# Shaping a nanobody against a Methylobacterium PilZ domain

An aspartate on one strand of the target, a PilZ domain-containing protein from Methylobacterium, drew hydrogen bonds from three consecutive residues of the starting nanobody. All structures and outcomes here are model predictions, untested by experiment.

Target sequence: MNERRIDERRRKDEAGLIAIDEHTTLPCIIYDISASGVRLILPETALVPDTFILHSACIEGIEVCRVVWRSDETIGATFSRTAA

Starting nanobody: QVQLQESGGGLVQAGDSLRLSCAASGRTLITGRAGWFRQAPGKEREFVAGIRVLLGNTHYADFVKGRFTISRDNVKNTVYLQMNSLKPEDTAVYYCAAHLRFFGDFGEGDFDYWGQGTQVTVSS

The two are predicted to dock like this:
Amino acid sequence: MNERRIDERRRKDEAGLIAIDEHTTLPCIIYDISASGVRLILPETALVPDTFILHSACIEGIEVCRVVWRSDETIGATFSRTAA
Amino acid sequence: QVQLQESGGGLVQAGDSLRLSCAASGRTLITGRAGWFRQAPGKEREFVAGIRVLLGNTHYADFVKGRFTISRDNVKNTVYLQMNSLKPEDTAVYYCAAHLRFFGDFGEGDFDYWGQGTQVTVSS
């Protein structure tokens, strides 16, 4: 039986770094975050691969993210997390 | 901790141009906000121009009327104010200000870090 959670988005205004390969990171703004995902602001969102690593002080450690949608300056992504 | 150092001020004649620089050290400004304020003798410090650094969105006080342009160089962690068509009433100490968060306003109380200021004097 799958438990479906209500996914509350918490507005943030935190710096983040998107790792696109071993040597390249892109700065971003974490606009909001929920249990399942994140919305990010950055220029040139086309440079971000469909799967990426997100670093931020507001996320302890790192998160593996998968792009769900993108606009010119915004990415919506899900976390590759396992629900308990 | 962020330290801000302004440069580029000086004495010029009306109609001249000047470019002010604000070099930031300690932390990057790239995901934050920066601005320029000025204070003339006997007056309160007033907003001149502001920028949300990552995306480059700019804001200007009404008196600027297209004469000044705020910009940044994220590699150098530096913010600029290009001042054209200077007038004697532009004479003031110009201060750079910064905040490490992207969202927020550009009032004097919305900034955490301030430079020591650079004097701009425009003679008639």

Numbering runs sequentially along each chain, without an antibody scheme. The aspartate was the target's Asp13, held by Arg101, Phe102 and Phe103 of the binder's CDR3 loop. Nearby, CDR1 and CDR2 covered a largely nonpolar target surface including Ala15, Pro27, Ile29, Ile41 and Pro43. Each variant was built on and compared with the working design, the best one up to that point.

## 1. Leu55→Arg and Phe102→Leu

Predicted binding after Leu55→Arg and Phe102→Leu was much weaker. The binder's Leu55 had rested against the target's Ile41, Leu42, Pro43 and Glu73, while Phe102 touched Ile29 and made a backbone hydrogen bond to Asp13. The variant had no reliable placement on the target. A charge among nonpolar residues, even near Glu73, or the loss of the ring could have been responsible.

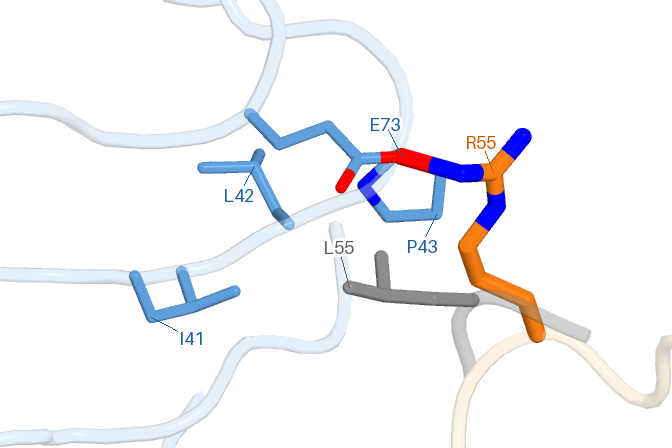
Leu55→Arg near the target's Ile41, Leu42, Pro43 and Glu73, with the old side chain gray, the new one orange and target residues blue. The close-ups each come from a single predicted structure, whose polar contacts are dashed; the discussion ignores those that don't recur across predictions.

## 2. Gly109→Ser

Gly109→Ser, placed in the working design, left predicted binding about where it was. Neither residue at this CDR3 position kept contact with the target, so the added hydroxyl apparently had nothing to offer the interface. Glycine stayed.

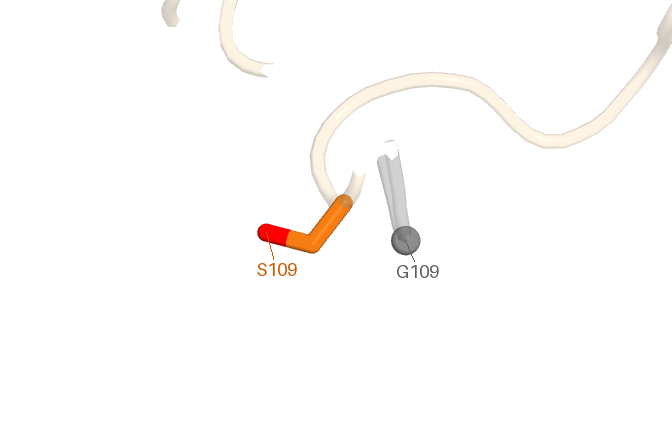
Gly109→Ser, with no target residue close enough to draw.

## 3. Thr28→Ser and Val53→Leu

For the variant with Thr28→Ser and Val53→Leu, computed affinity stayed roughly level. These mild size changes lay in CDR1 and CDR2, and neither position engaged the target steadily before or after. Neither edit was kept.

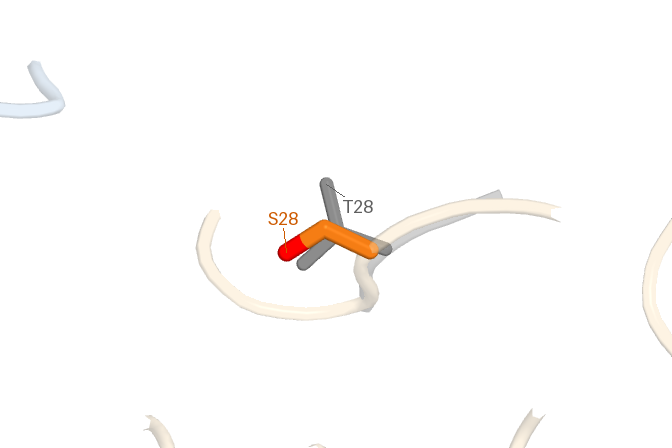
Thr28→Ser, with no target residue within drawing range.

## 4. Thr31→Asp and Leu55→Val

Against the working design, Thr31→Asp with Leu55→Val was predicted to bind far more weakly. The binder's Thr31 had lain against the target's Ala15 and Ile29, an unwelcoming place for a carboxylate that needs water or a polar partner. Valine may also have been too short to fill Leu55's space beside Ile41 and Pro43. No dependable complex emerged, and either edit could explain that.

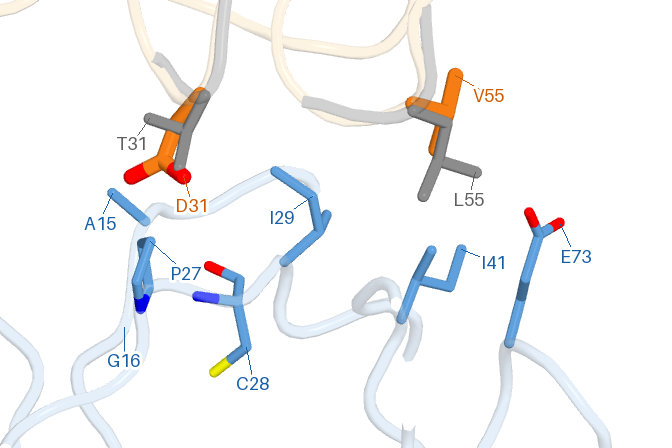
Leu55→Val and Thr31→Asp laid onto the earlier design's pose, near the target's Ala15, Pro27, Ile29, Ile41 and Glu73.

## 5. Leu54→Gln and Phe103→Thr

The modeled complex suggested that Leu54→Gln with Phe103→Thr greatly loosened binding. The binder's Leu54 had spanned the target's Pro27, Cys28, Ile29 and Pro43. Phe103 had pressed against Asp13, Tyr31 and Ile41, with its backbone hydrogen-bonded to Asp13. Making both side chains polar probably sacrificed much of this hydrophobic packing, and the variant's position became uncertain.

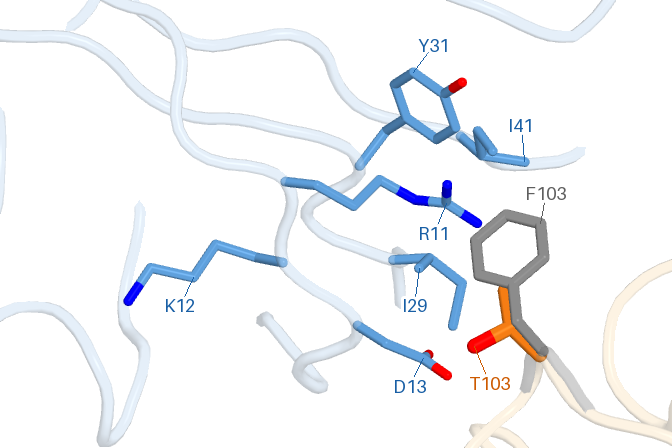
Phe103→Thr laid onto the earlier design's pose, near the target's Asp13, Ile29, Tyr31 and Ile41.

## 6. Leu54→Ala and Phe103→Trp

Binding after Leu54→Ala and Phe103→Trp was computed to be much weaker. Both residues stayed hydrophobic, yet no convincing pose remained. Alanine may have left a gap over the target's Pro27 and Pro43, or tryptophan may have crowded Tyr31 and Ile41. Size and shape seemed to matter for at least one of these positions.

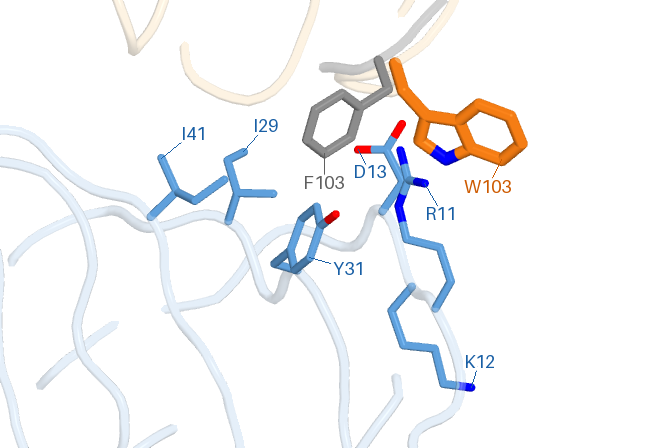
Phe103→Trp laid onto the earlier design's pose, beside the target's Asp13, Tyr31 and Ile41.

## 7. Arg101→Tyr and Phe103→Tyr

Putting Arg101→Tyr and Phe103→Tyr into the working design shifted predicted binding sharply for the worse. The binder's Arg101 had hydrogen-bonded to the backbone of the target's Asp13 and formed a salt bridge with Glu14. Neutral tyrosine cannot make that salt bridge, and the new hydroxyl at 103 may have lacked room or a partner. The variant could not be placed reliably, leaving each edit's share unclear.

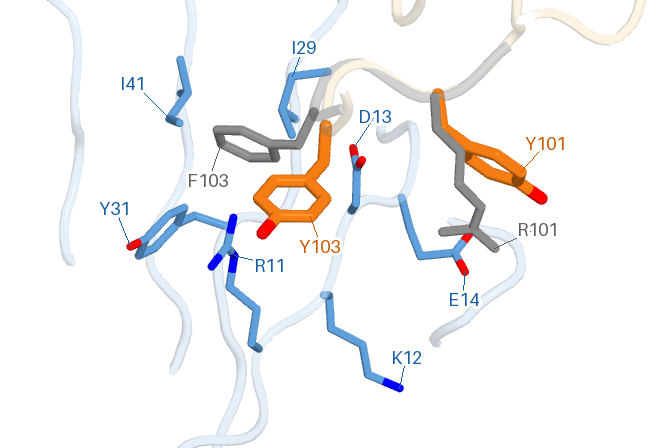
Phe103→Tyr and Arg101→Tyr laid onto the earlier design's pose, near the target's Asp13, Glu14, Tyr31 and Ile41.

## 8. Thr31→Phe

For the Thr31→Phe variant, predicted affinity rose. The new CDR1 ring kept threonine's contacts with the target's Ala15 and Ile29 and also reached Pro27. Elsewhere, the binder's Phe102 picked up a contact with Ile41.

A broad aromatic side chain likely covered nonpolar surface that threonine had left exposed, and such rings often sit well against proline. Because this edit came alone, the gain could be credited to it. Phe31 joined the working design.

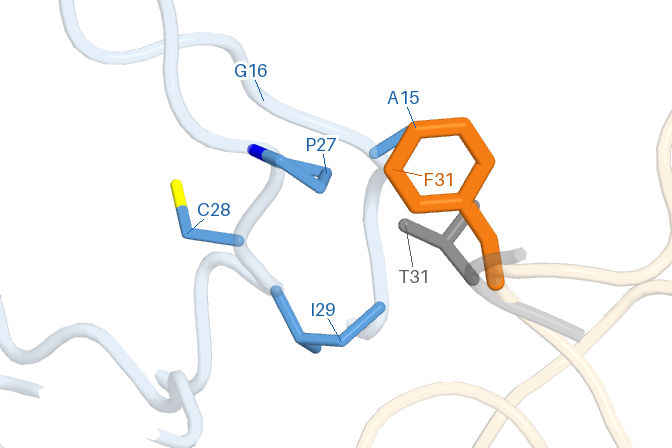
Thr31→Phe beside the target's Ala15, Gly16, Pro27, Cys28 and Ile29.

## 9. Arg101→Lys and Asp110→Glu

Compared with the working design, Arg101→Lys with Asp110→Glu was far weaker in predicted binding. The binder's Arg101 had by now been hydrogen-bonding to the backbones of the target's Lys12 and Asp13 while pairing with Glu14. Asp110 had no lasting target contact. Lysine offers fewer hydrogen-bond donors than arginine, but both edits preserved charge, and the contacts did not readily explain why the pose was lost.

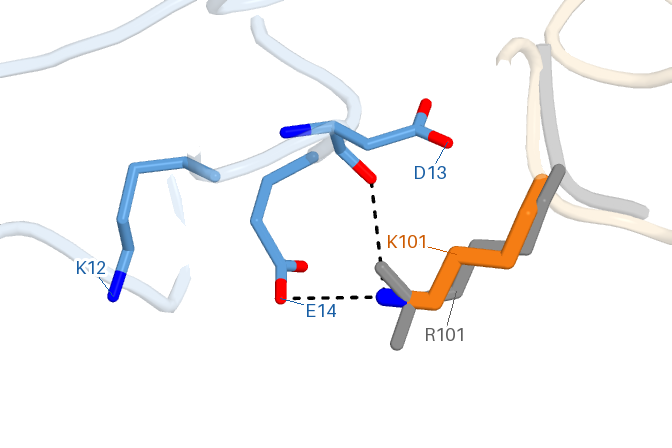
Arg101→Lys near the target's Lys12, Asp13 and Glu14.

## 10. Arg101→Lys and Phe102→Tyr

The modeled complex suggested that Arg101→Lys with Phe102→Tyr tightened binding. The binder's Lys101 retained the salt bridge to the target's Glu14 and the hydrogen bond to Asp13's backbone, but lost the bond to Lys12. Tyr102 kept its backbone bond to Asp13 and its contact with Ile29, while giving up Ile41.

Those losses did not explain the gain, and neither edit could claim it alone. Set beside variant 9, the result suggested that lysine's effect depended on the residues around it. Both edits were carried forward.

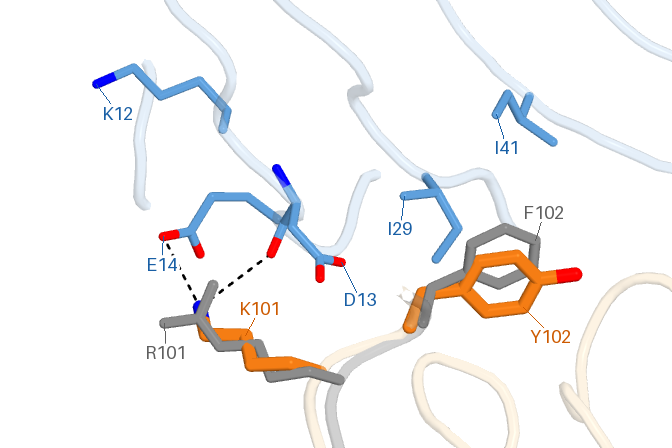
Arg101→Lys and Phe102→Tyr near the target's Lys12, Asp13, Glu14, Ile29 and Ile41.

## 11. Leu55→Pro and Tyr102→Trp

Modeled binding after Leu55→Pro and Tyr102→Trp was much weaker. Proline could have bent CDR2 and withdrawn leucine's packing against the target's Ile41, Leu42 and Pro43. Tryptophan may have been too bulky where Tyr102 met Ile29 and Asp13. The variant gave no trustworthy structure from which to judge these possibilities.

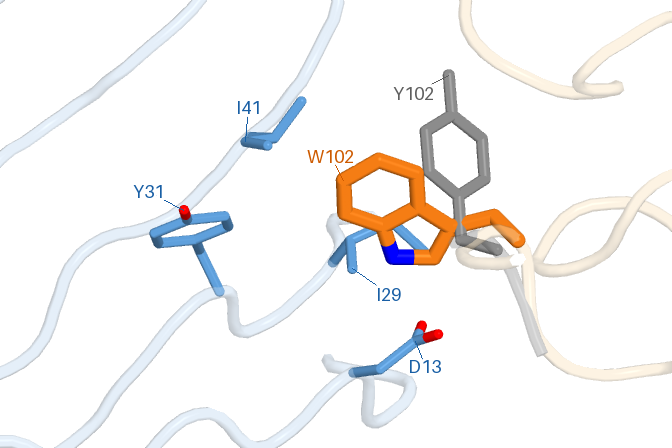
Tyr102→Trp laid onto the earlier design's pose, near the target's Asp13, Ile29, Tyr31 and Ile41.

## 12. Lys101→Phe and Tyr102→Phe

Introducing Lys101→Phe and Tyr102→Phe moved predicted binding steeply downward. The pose became unreliable, although phenylalanine at 102 had been accommodated earlier alongside Arg101. That made position 101 the likelier cause, since its ring could not replace lysine's salt bridge with the target's Glu14. Variant 7 had also put an aromatic residue there and fared similarly, though neither variant isolated the change.

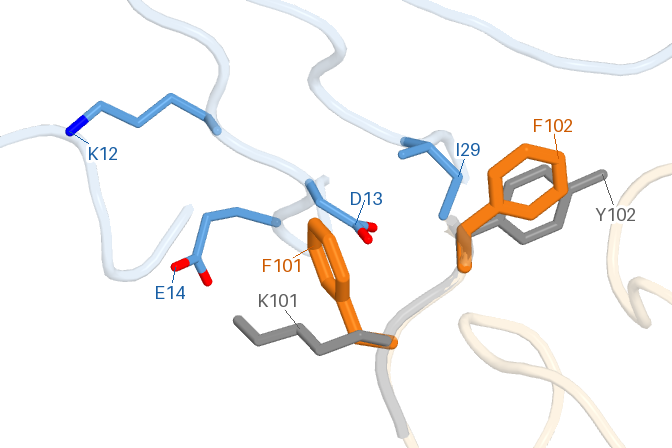
Lys101→Phe and Tyr102→Phe laid onto the earlier design's pose, near the target's Lys12, Asp13, Glu14 and Ile29.

## 13. Ile30→Val and Leu54→Tyr

For the variant carrying Ile30→Val and Leu54→Tyr, computed affinity fell a long way. Both original binder residues had touched the target's Pro27, and Leu54 also met Cys28, Ile29 and Pro43. Valine may have fallen short of Pro27, or tyrosine may have overfilled leucine's space. As with glutamine and alanine at 54, no credible complex formed, but again a second edit clouded the cause.

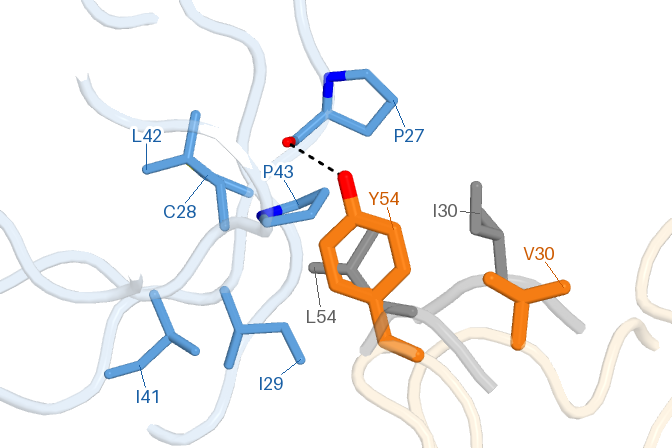
Leu54→Tyr and Ile30→Val near the target's Pro27, Cys28, Ile29 and Pro43.

## 14. Asp110→Glu

Asp110→Glu and the working design were about equivalent in predicted binding. Neither acidic side chain held a contact with the target, and aspartate was retained. Each edit from variant 9 had now been tolerated in a design containing Tyr102. That earlier loss may therefore have come from combining them, or from placing Lys101 beside Phe102.

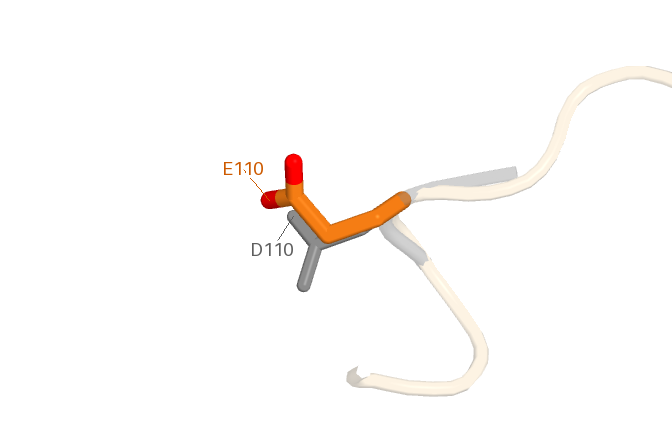
Asp110→Glu, with no target residue near enough to show.

## 15. Asn57→Thr and Leu100→Asp

According to the modeled complex, Asn57→Thr with Leu100→Asp tightened binding. Neither position, in CDR2 and CDR3 respectively, made steady contact with the target before or after, so contacts offered no explanation. Both lay near contacting residues in the binder's sequence and may have influenced loop shape. The two edits entered the working design together, their separate contributions unknown.

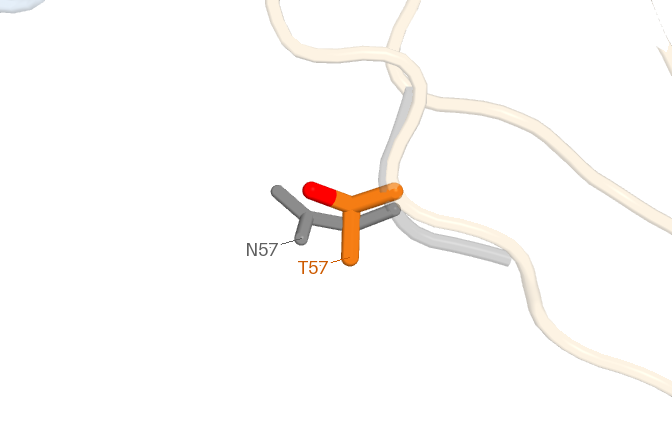
Asn57→Thr, with no target residue close enough to appear.

## 16. Phe31→Lys

Predicted binding after Phe31→Lys was much weaker. The binder's Phe31 had been covering the target's Ala15, Pro27, Cys28 and Ile29, and with lysine there the nanobody had no dependable placement. A flexible, charged side chain probably suited this nonpolar patch poorly. That reading also fitted the loss in variant 4, which included aspartate here, and phenylalanine's advantage over threonine. Phe31 stayed.

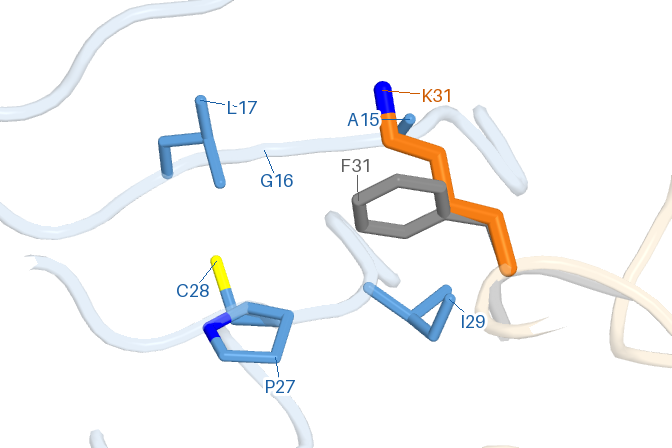
Phe31→Lys laid onto the earlier design's pose, near the target's Ala15, Pro27, Cys28 and Ile29.

## What this target wants from a binder

The best design was variant 15, which carried Thr31→Phe, Asn57→Thr, Leu100→Asp, Arg101→Lys and Phe102→Tyr. Its interface was modeled with confidence, and its predicted binding was far stronger than that of the starting nanobody.

Final nanobody: QVQLQESGGGLVQAGDSLRLSCAASGRTLIFGRAGWFRQAPGKEREFVAGIRVLLGTTHYADFVKGRFTISRDNVKNTVYLQMNSLKPEDTAVYYCAAHDKYFGDFGEGDFDYWGQGTQVTVSS

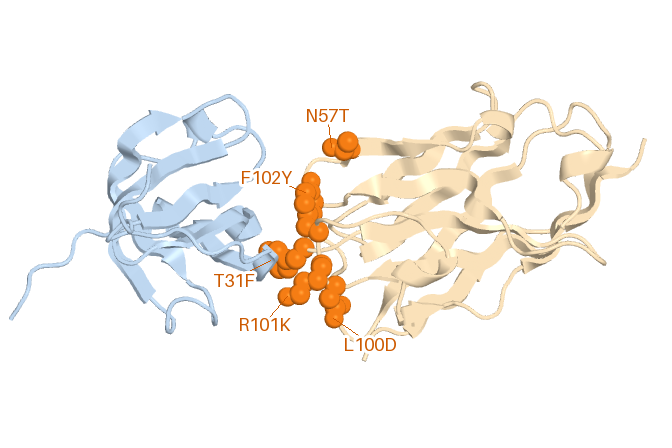
The whole final complex, with the target pale blue, the binder pale orange and side chains that differ from the start shown as orange spheres.

The predictions favored close hydrophobic coverage of the target's surface around Pro27, Ile29, Ile41 and Pro43. The clearest preference was phenylalanine at binder position 31, supported by Ile30, Leu54 and Leu55. Every variant replacing one of those three fared much worse, though always with another edit present.

In CDR3, they favored a positive side chain at 101 facing the target's Glu14, followed by aromatic residues at 102 and 103 whose backbones bonded to Asp13. Lys101, Tyr102 and Phe103 made the best combination tried. Thr57 and Asp100 helped as a pair without steadily touching the target.

The predictions argued against charge at binder position 31 and, less conclusively, against neutral rings at 101, tryptophan at 102, and changes in size or polarity at 54, 55 and 103.